# Holding a lysine-rich patch: a nanobody against a fungal SUI1 domain

How do you grip a protein surface that is mostly lysine, when the lysines are interleaved with a few greasy residues? Lysines invite acidic partners, but their long chains are mobile and well hydrated, and a binder also has to cover the hydrophobic spots between them. This site poses both problems at once.

The target is a SUI1 domain-containing protein from fungi, a fold best known from factors that help ribosomes choose a start codon. The site combines a helix carrying K56, I57, K59 and V60, the loop before it (K50, K51, F52, D53), F94, and a second loop running from K98 to G103, with E100 and L102 in it.

The binder is a nanobody. Nothing here has been tested in a lab: the structures are computed, and each effect is called from how a structure prediction model scores the interface. Residues are numbered sequentially along each chain, not by an antibody scheme.

Target sequence: MDPLTSASIDPFAEADEDTGETKQAQNYIHIRIQQRNGRKTLTTVQGLPKKFDQKKILKVIKKQFACNGTIVADSEMGEVIQLQGDQRKVVQEFLINKKEGLGLDAKTIKVHGF

Starting nanobody: DVQLVESGGGLVHPGGSLRLSCAASGRSISLYDMGWFRQAPGKDREFVAAIDWSDGSTYYADSVQGRFTISRDNDKNSVYLQMNSLKPEDTAVYYCAAARPLLRTDDKENYLYWGRGTQVTVSS

Modelled complex:
Amino acid sequence: MDPLTSASIDPFAEADEDTGETKQAQNYIHIRIQQRNGRKTLTTVQGLPKKFDQKKILKVIKKQFACNGTIVADSEMGEVIQLQGDQRKVVQEFLINKKEGLGLDAKTIKVHGF
Amino acid sequence: DVQLVESGGGLVHPGGSLRLSCAASGRSISLYDMGWFRQAPGKDREFVAAIDWSDGSTYYADSVQGRFTISRDNDKNSVYLQMNSLKPEDTAVYYCAAARPLLRTDDKENYLYWGRGTQVTVSS
């Protein structure tokens, strides 16, 4: 344990900073919201494990949530699902659902924009 | 659990055809993506074909595209692989397999249930 008692330490050392070890041990799935103009909102889902088929998942999401969506390639983040509207809550529930969804651990999902 | 039993393998000349069958029991195959994999001597098991659980979309390895056709019959709880224009390179043990939906079908690590395999030999 590296308490905050050390002098000359990075101002962020007290929080989650444990050098590269902690950052490299955790990969998150990020659900974000984006507003492209005053009335339109997009939801993005980034970081799904490679074993999942993003095209199939998008097809199910579009049908279950009656929304439009697409997959966009990103050089750093890989394939990113984009959904029309604020779908953060329903997407989070789908990712976690073990029977009708992906059965992912809620702790691996971060929902942004609140 | 799902039990899978392949049949229909055998010896055939180059250019010939075979039809493999995979009979399933225990649970309905309508709940799974179904796939065929093959393993030649000394090589890793490789993806051949898959059929989607919901809409019946099919996927093929490049090496068999246009020659092989996967199909399923949910009433008979069976999956088939029609193999045409067979080549010596198609010689392998062919395995039927089942996976949860929504996973990549070309990744053998995603498949939960496997048959024992059936030998296909393409030789002069």

In the starting model, the nanobody's D33 (CDR1) and D52 (CDR2) form salt bridges with the target's K56, and D55 (CDR2) forms one with K59. Y59 (CDR2) lies against K56. In CDR3, L102 and R104 pair backbone to backbone with D53 and K51, L103 sits on K51 and F52, and the N110 side chain hydrogen-bonds to the backbone of K51.

Each trial below changes the best design so far, and a change is kept only if it improves on that design.

## 1. Trial 1: R104->Q

R104 is in CDR3. Its backbone pairs with that of the target's K51, and the residue also packs against D53. The mutation keeps a long polar side chain but drops the positive charge.

The modelled interaction gets weaker, so the best design so far stays as it was. The model gives no trustworthy placement for Q104. A likely reason is that a neutral side chain suits the acidic D53 less well than arginine does.

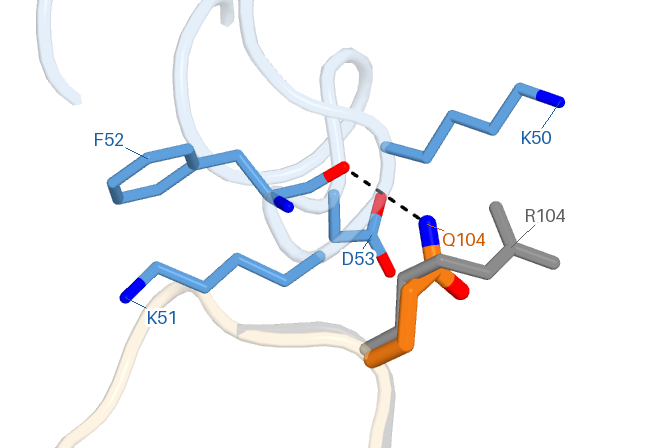
Close-up of R104->Q with target residues K50, K51, F52 and D53; the old side chain is gray, the new one orange and the target blue. Dashes in these pictures mark polar contacts in a single prediction; the text follows the consensus of the predictions, so the two can differ.

## 2. Trial 2: D55->L/R100->K

D55, in CDR2, forms a salt bridge with the target's K59. R100, in CDR3, only grazes G101 and L102. One mutation swaps an acid for a greasy side chain; the other keeps the positive charge on a different side chain.

This double mutant is expected to be a weaker binder, and it is not carried forward. Neither new residue has a reliable modelled position. Losing the negative charge opposite K59 may be part of the cause, but the two mutations were made together and their shares can't be separated.

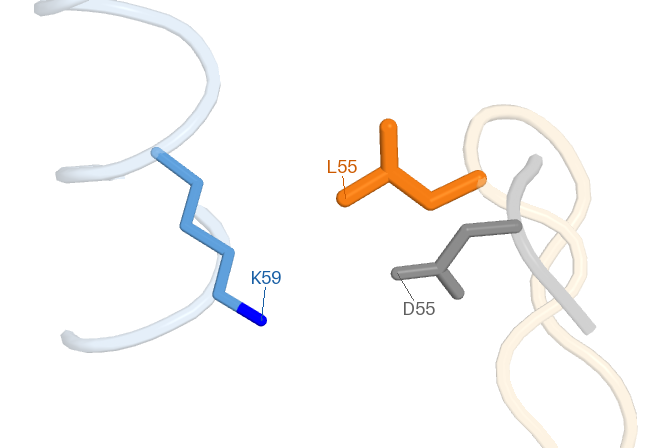
Close-up of D55->L with target residue K59.

## 3. Trial 3: D52->Y

D52 sits in CDR2 and forms a salt bridge with the target's K56. Tyrosine is larger and aromatic, and it carries no charge.

Here too the modelled interaction weakens, and the best design so far remains in place. The contacts of Y52 can't be read with confidence. The probable cost is the lost negative charge facing a lysine, which an aromatic ring does not replace.

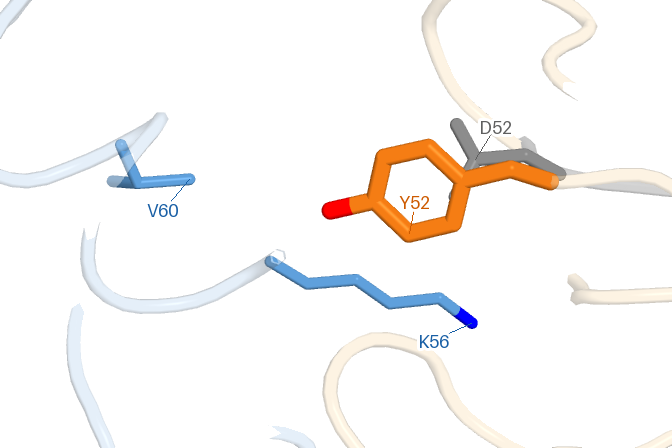
Close-up of D52->Y with target residues K56 and V60.

## 4. Trial 4: D55->G/T105->R

D55 again starts from its salt bridge with K59. T105, in CDR3, has only a marginal contact with K56. The pair of mutations removes an acid from one place and adds a base in another.

The result is expected to be a far weaker binder, and it is dropped. No dependable pose shows where G55 or R105 ends up. Both changes make the binder more positive against a lysine-rich surface, which probably hurts, though the trial can't say which matters more.

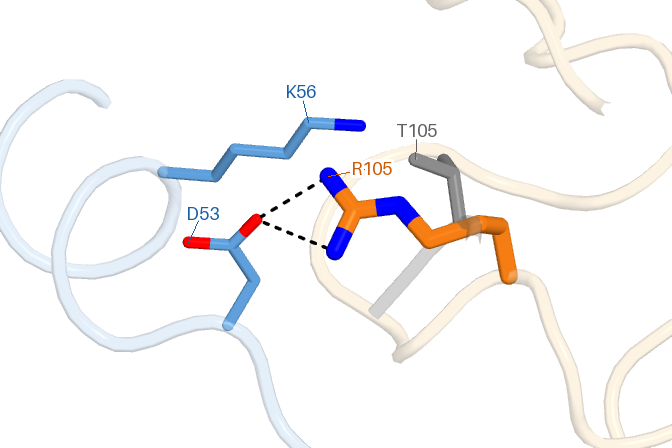
Close-up of T105->R with target residues D53 and K56.

## 5. Trial 5: D33->W/N110->G

D33, in CDR1, forms a salt bridge with the target's K56. N110, in CDR3, uses its side chain to hydrogen-bond to the backbone of K51. Tryptophan brings bulk without charge, and glycine has no side chain at all.

The modelled interaction becomes much weaker, leaving the best design so far unchanged. Neither replacement is placed with confidence. The mutations take away an acid and a hydrogen-bonding side chain together, so the loss may come from either or both.

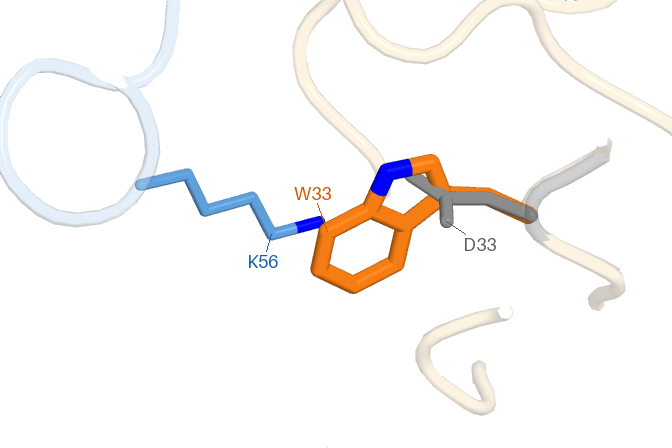
Close-up of D33->W with target residue K56, the variant laid onto the earlier design's pose.

## 6. Trial 6: R104->E

This is the position from trial 1, where R104 pairs with the backbone of K51 and packs on D53. Glutamate reverses the charge.

The modelled interaction is weakened severely, more than glutamine weakened it, and the arginine is kept. E104 has no well-defined position in the model. Repulsion between glutamate and the target's acidic D53 is a reasonable explanation.

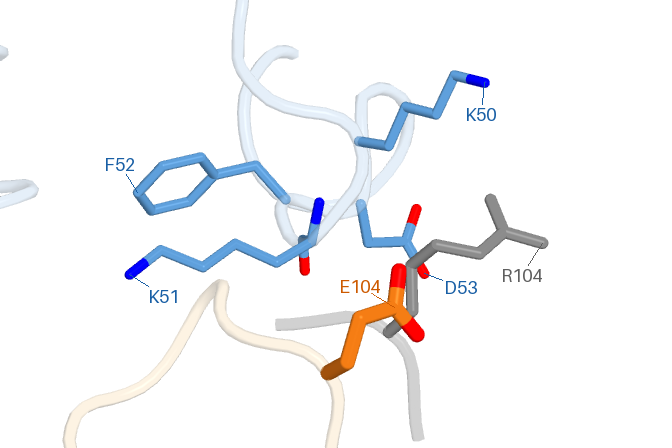
Close-up of R104->E with target residues K50, K51, F52 and D53.

## 7. Trial 7: D52->Q

D52 still holds its salt bridge with K56. Glutamine is polar and can hydrogen-bond, but it is neutral.

The variant is expected to be a weaker binder, so D52 stays. The model is unsure of the pose around Q52. Tyrosine and glutamine differ greatly in size and polarity, yet both fall short here; what they share is the missing negative charge, which is probably what K56 rewards.

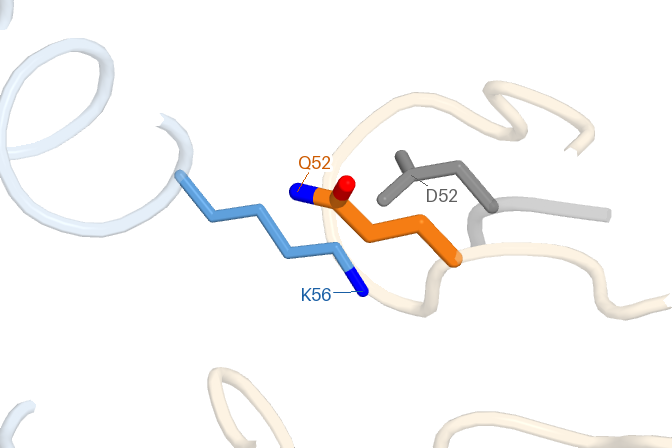
Close-up of D52->Q with target residue K56.

## 8. Trial 8: D33->N/Y59->H

D33 forms a salt bridge with K56, and Y59, in CDR2, packs on the same lysine. Asparagine is close to aspartate in size but uncharged; histidine is a smaller, more polar ring than tyrosine.

The predicted strength is essentially unchanged, and without a gain the best design so far stays. Neither N33 nor H59 keeps a lasting contact with the target. The contacts don't explain why losing both costs so little. One possibility is that the remaining acids, D52 and D55, satisfy much of the local demand for negative charge.

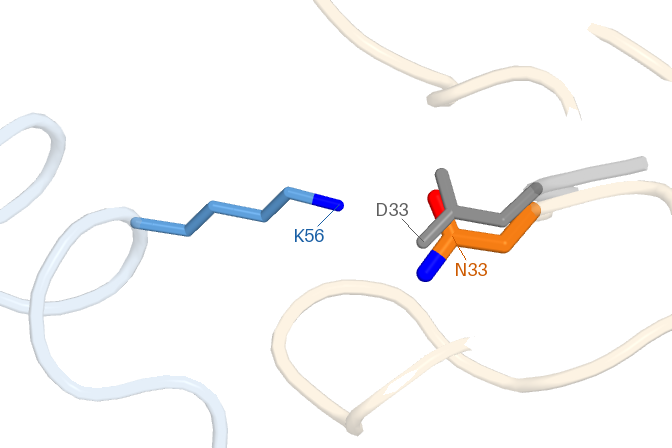
Close-up of D33->N with target residue K56.

## 9. Trial 9: N110->D

The N110 side chain hydrogen-bonds to the backbone of the target's K51. Aspartate is nearly the same size but negatively charged.

The modelled interaction gets far weaker, and the mutation is rejected. D110 has no trusted pose. An acid near lysines might have been expected to help, so charge attraction alone is a poor guide here; losing the asparagine's neutral amide may be what matters.

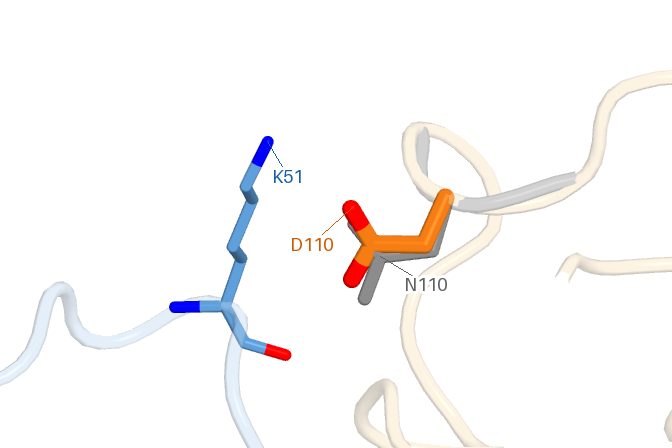
Close-up of N110->D with target residue K51, the variant laid onto the earlier design's pose.

## 10. Trial 10: L102->F/L112->D

L102, in CDR3, pairs backbone to backbone with the target's D53 and packs on K56 and the target's own L102. L112, also in CDR3, has no lasting contact with the target. The first mutation enlarges a hydrophobic side chain, and the second turns a greasy one into an acid.

The double mutant is expected to be a stronger binder, and it becomes the best design so far. F102 keeps the backbone pairing with D53 and now packs on F52, I57, V60, F94, G101 and L102. D112 still makes no lasting contact. The larger aromatic ring probably covers more of the hydrophobic surface, but the mutations came together, so the gain can't be credited to F102 alone.

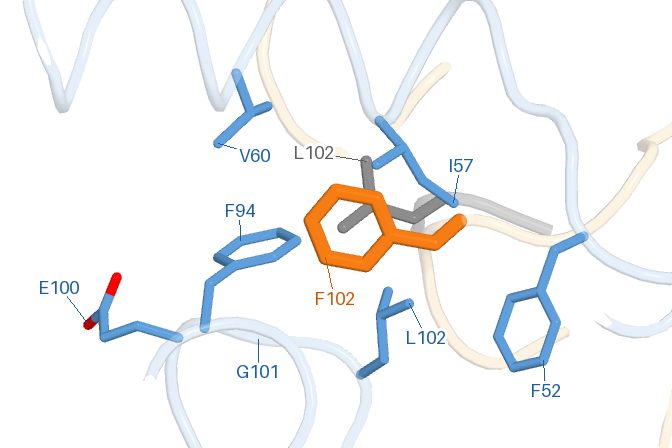
Close-up of L102->F with target residues F52, I57, V60, F94, E100, G101 and L102.

## 11. Trial 11: L103->E

In the current best design, the binder's L103 packs on the target's K51 and F52, and its backbone hydrogen-bonds to K56. Glutamate puts a charge where a greasy side chain was.

The modelled interaction drops sharply, and leucine is retained. E103 can't be placed reliably. A charged group is probably a poor match for the aromatic F52, even with lysines nearby.

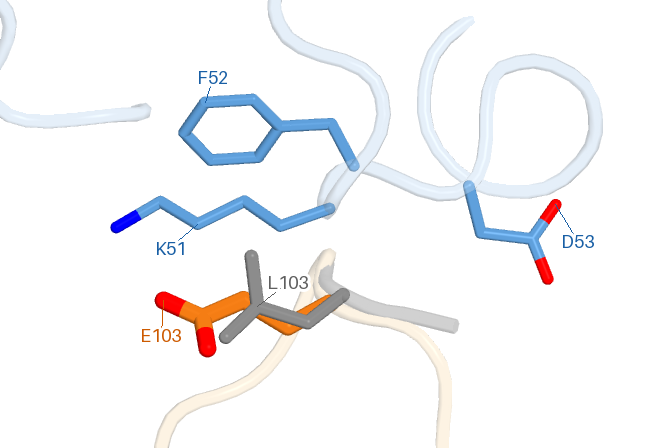
Close-up of L103->E with target residues K51, F52 and D53.

## 12. Trial 12: L103->D

The starting contacts are the same: L103 on K51 and F52, with its backbone bonded to K56. Aspartate is a shorter acid than glutamate.

This variant, too, is expected to be a far weaker binder, and the best design so far holds. The modelled position of D103 is not dependable. Since acids of two lengths both fail, the lost hydrophobicity is a likelier culprit than a poor fit in length.

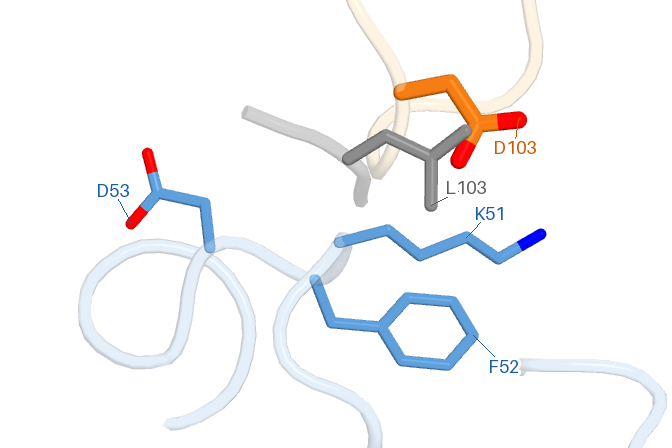
Close-up of L103->D with target residues K51, F52 and D53.

## 13. Trial 13: N110->D

This repeats the mutation of trial 9 in the newer background, where N110 has only a slight contact with K51.

Again the modelled interaction is much weaker, and N110 stays. There is no confident placement for D110. With so little contact to lose, the interface offers no clear explanation; the added charge may simply be unwelcome at this point in CDR3.

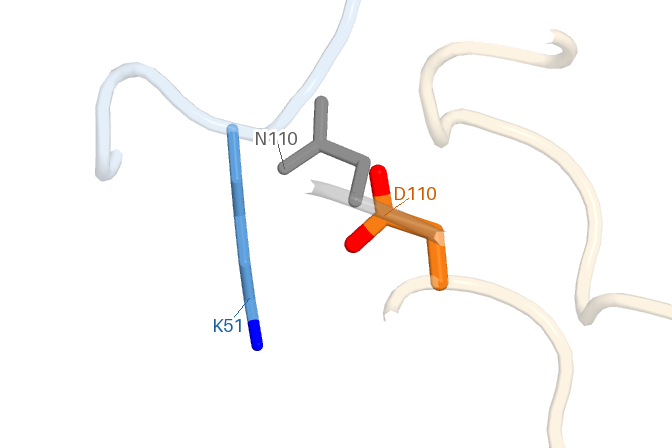
Close-up of N110->D with target residue K51.

## 14. Trial 14: R104->V

R104 is now busier. Its side chain hydrogen-bonds to the backbone of K50 and forms a salt bridge with the target's E79, while it still packs on D53 and pairs with the backbone of K51. Valine is short, greasy and neutral.

The mutant is expected to bind far more weakly, so it is set aside. V104 lacks a credible pose. Valine can offer neither a positive charge to D53 and E79 nor a side-chain hydrogen bond, which fits the losses seen with glutamine and glutamate.

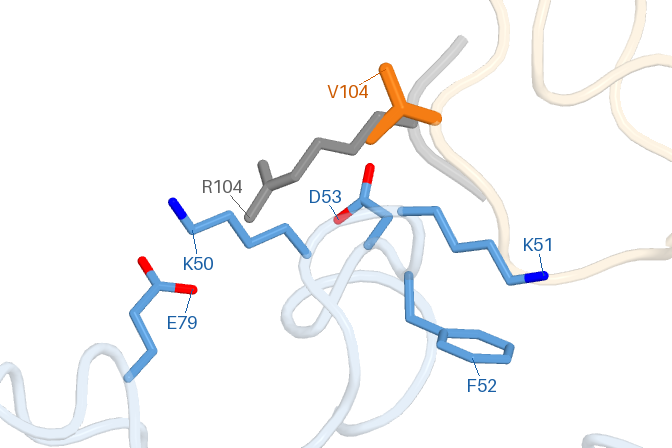
Close-up of R104->V with target residues K50, K51, F52, D53 and E79.

## 15. Trial 15: W53->R

W53, in CDR2, has no lasting contact with the target. The mutation replaces a large aromatic side chain with a long, positively charged one.

The modelled interaction gets stronger, and this variant is the new best design so far. R53 forms a salt bridge with the target's E100. The likely reason is that arginine finds one of the few acidic residues on a mostly basic surface.

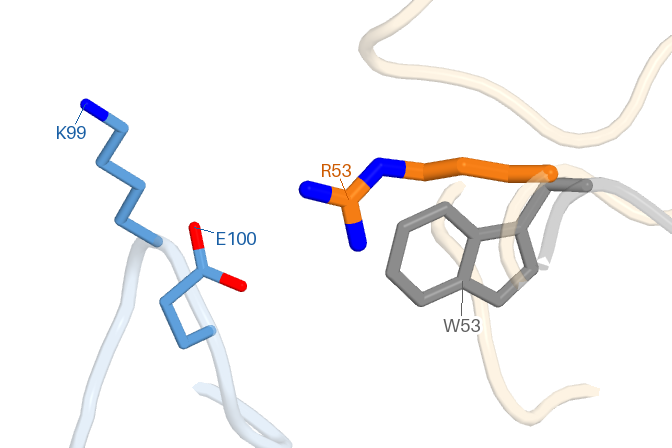
Close-up of W53->R with target residues K99 and E100.

## 16. Trial 16: N110->R

N110 still only skims K51. Arginine is much larger and positively charged.

The prediction is a far weaker binder, and the asparagine is kept. R110 has no settled position. A positive charge close to K50 and K51 is probably unfavorable, but aspartate also failed here, so the position seems to resist charge of either sign.

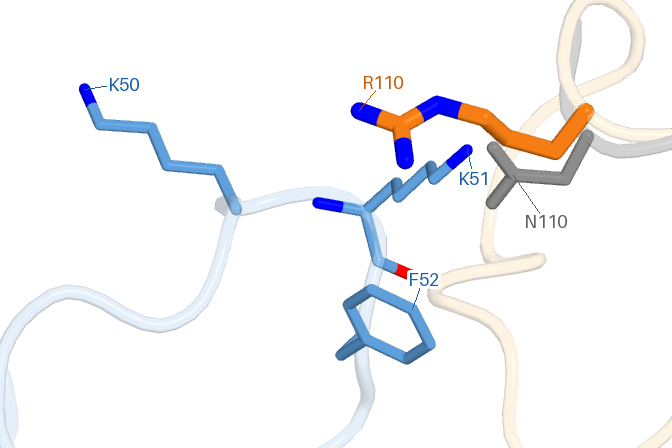
Close-up of N110->R with target residues K50, K51 and F52, the variant laid onto the earlier design's pose.

## 17. Trial 17: F102->L

This restores the original leucine at position 102 while keeping D112 and R53. F102 pairs with the backbone of D53 and packs on K56, I57, V60, F94, G101 and L102.

The modelled interaction stays level, so F102 remains in the best design so far. L102 keeps the backbone pairing but packs only on K56, I57 and the target's L102. Elsewhere, R53 loses its salt bridge with E100, D52 packs on K56, and the R100 side chain hydrogen-bonds to the backbone of G101. These gains may offset the losses. In this background, phenylalanine has no clear advantage over leucine.

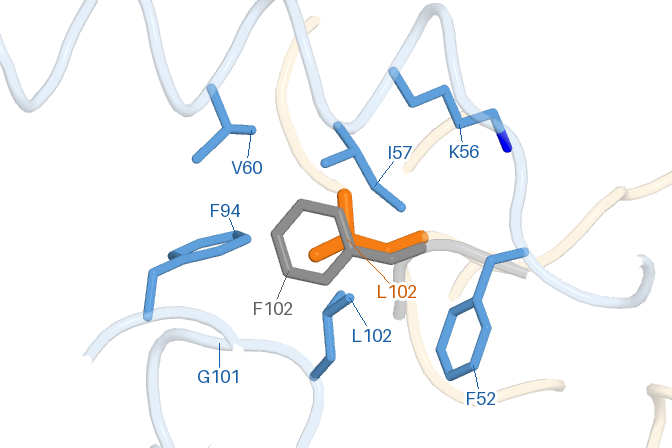
Close-up of F102->L with target residues F52, K56, I57, V60, F94, G101 and L102.

## 18. Trial 18: Y59->L/R104->E

Y59 packs on K56. R104 hydrogen-bonds through its side chain to the backbone of K50, pairs with the backbone of K51 and packs on D53. The mutations remove an aromatic ring and reverse a charge.

The pair is expected to be a much weaker binder and goes no further. Neither L59 nor E104 is modelled with confidence. R104->E was just as damaging alone in an earlier background, so it may account for much of the loss; the effect of Y59->L stays unknown.

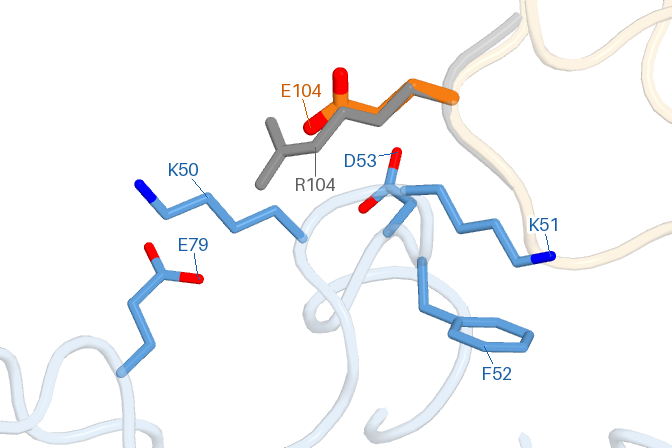
Close-up of R104->E with target residues K50, K51, F52, D53 and E79, the variant laid onto the earlier design's pose.

## 19. Trial 19: T105->S

T105 has only a fleeting contact with K56. Serine keeps the hydroxyl group but is smaller by one methyl.

The modelled interaction gets stronger, and the variant becomes the best design so far. S105 hydrogen-bonds to K56. Nearby, D52 now packs on K56 as well, and S57 hydrogen-bonds to K59. The smaller side chain may let the hydroxyl and its neighbors settle better around the lysines.

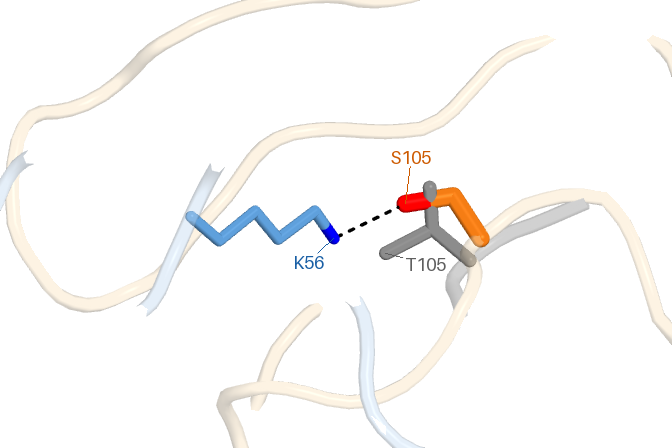
Close-up of T105->S with target residue K56, the old binder laid onto the new pose.

## The best design overall

The design from trial 19 is the overall best. It carries W53->R, L102->F, T105->S and L112->D, and it is expected to be a far stronger binder than the starting nanobody. Its interface is modelled with confidence, though whether it really binds is unknown.

Final nanobody: DVQLVESGGGLVHPGGSLRLSCAASGRSISLYDMGWFRQAPGKDREFVAAIDRSDGSTYYADSVQGRFTISRDNDKNSVYLQMNSLKPEDTAVYYCAAARPFLRSDDKENYDYWGRGTQVTVSS

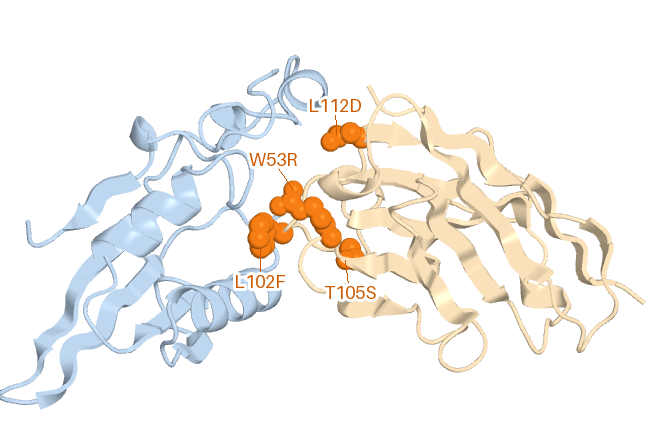
The whole final complex, with the target in pale blue, the binder in pale orange and the side chains that differ from the start as orange spheres.

## What this target wants from a binder

The predictions favor acids opposite the helix lysines. D52, facing K56, is the clearest case, since both neutral replacements weaken the modelled interaction. D55, facing K59, probably matters too, but it was only ever changed alongside another residue. D33 looks more tolerant: asparagine there, together with Y59->H, makes little difference, while the severe loss with tryptophan came with a second mutation.

Basic side chains are favored where the target shows an acid. R104, beside D53, is the firmest example: glutamine is worse, and glutamate and valine are far worse. R53 adds a useful partner for E100.

The hydrophobic spots call for greasy side chains. L103, against F52, should not become an acid. At position 102, both leucine and phenylalanine serve; phenylalanine touches more of the target, but its separate benefit is unproven, as is that of L112->D.

Small polar residues have their place as well. Serine at 105 is favored beside K56, and asparagine at 110 is best left alone, since aspartate and arginine both do badly there. The broader lesson is to match each position to its immediate neighbors: a surface full of lysines does not welcome an acid everywhere.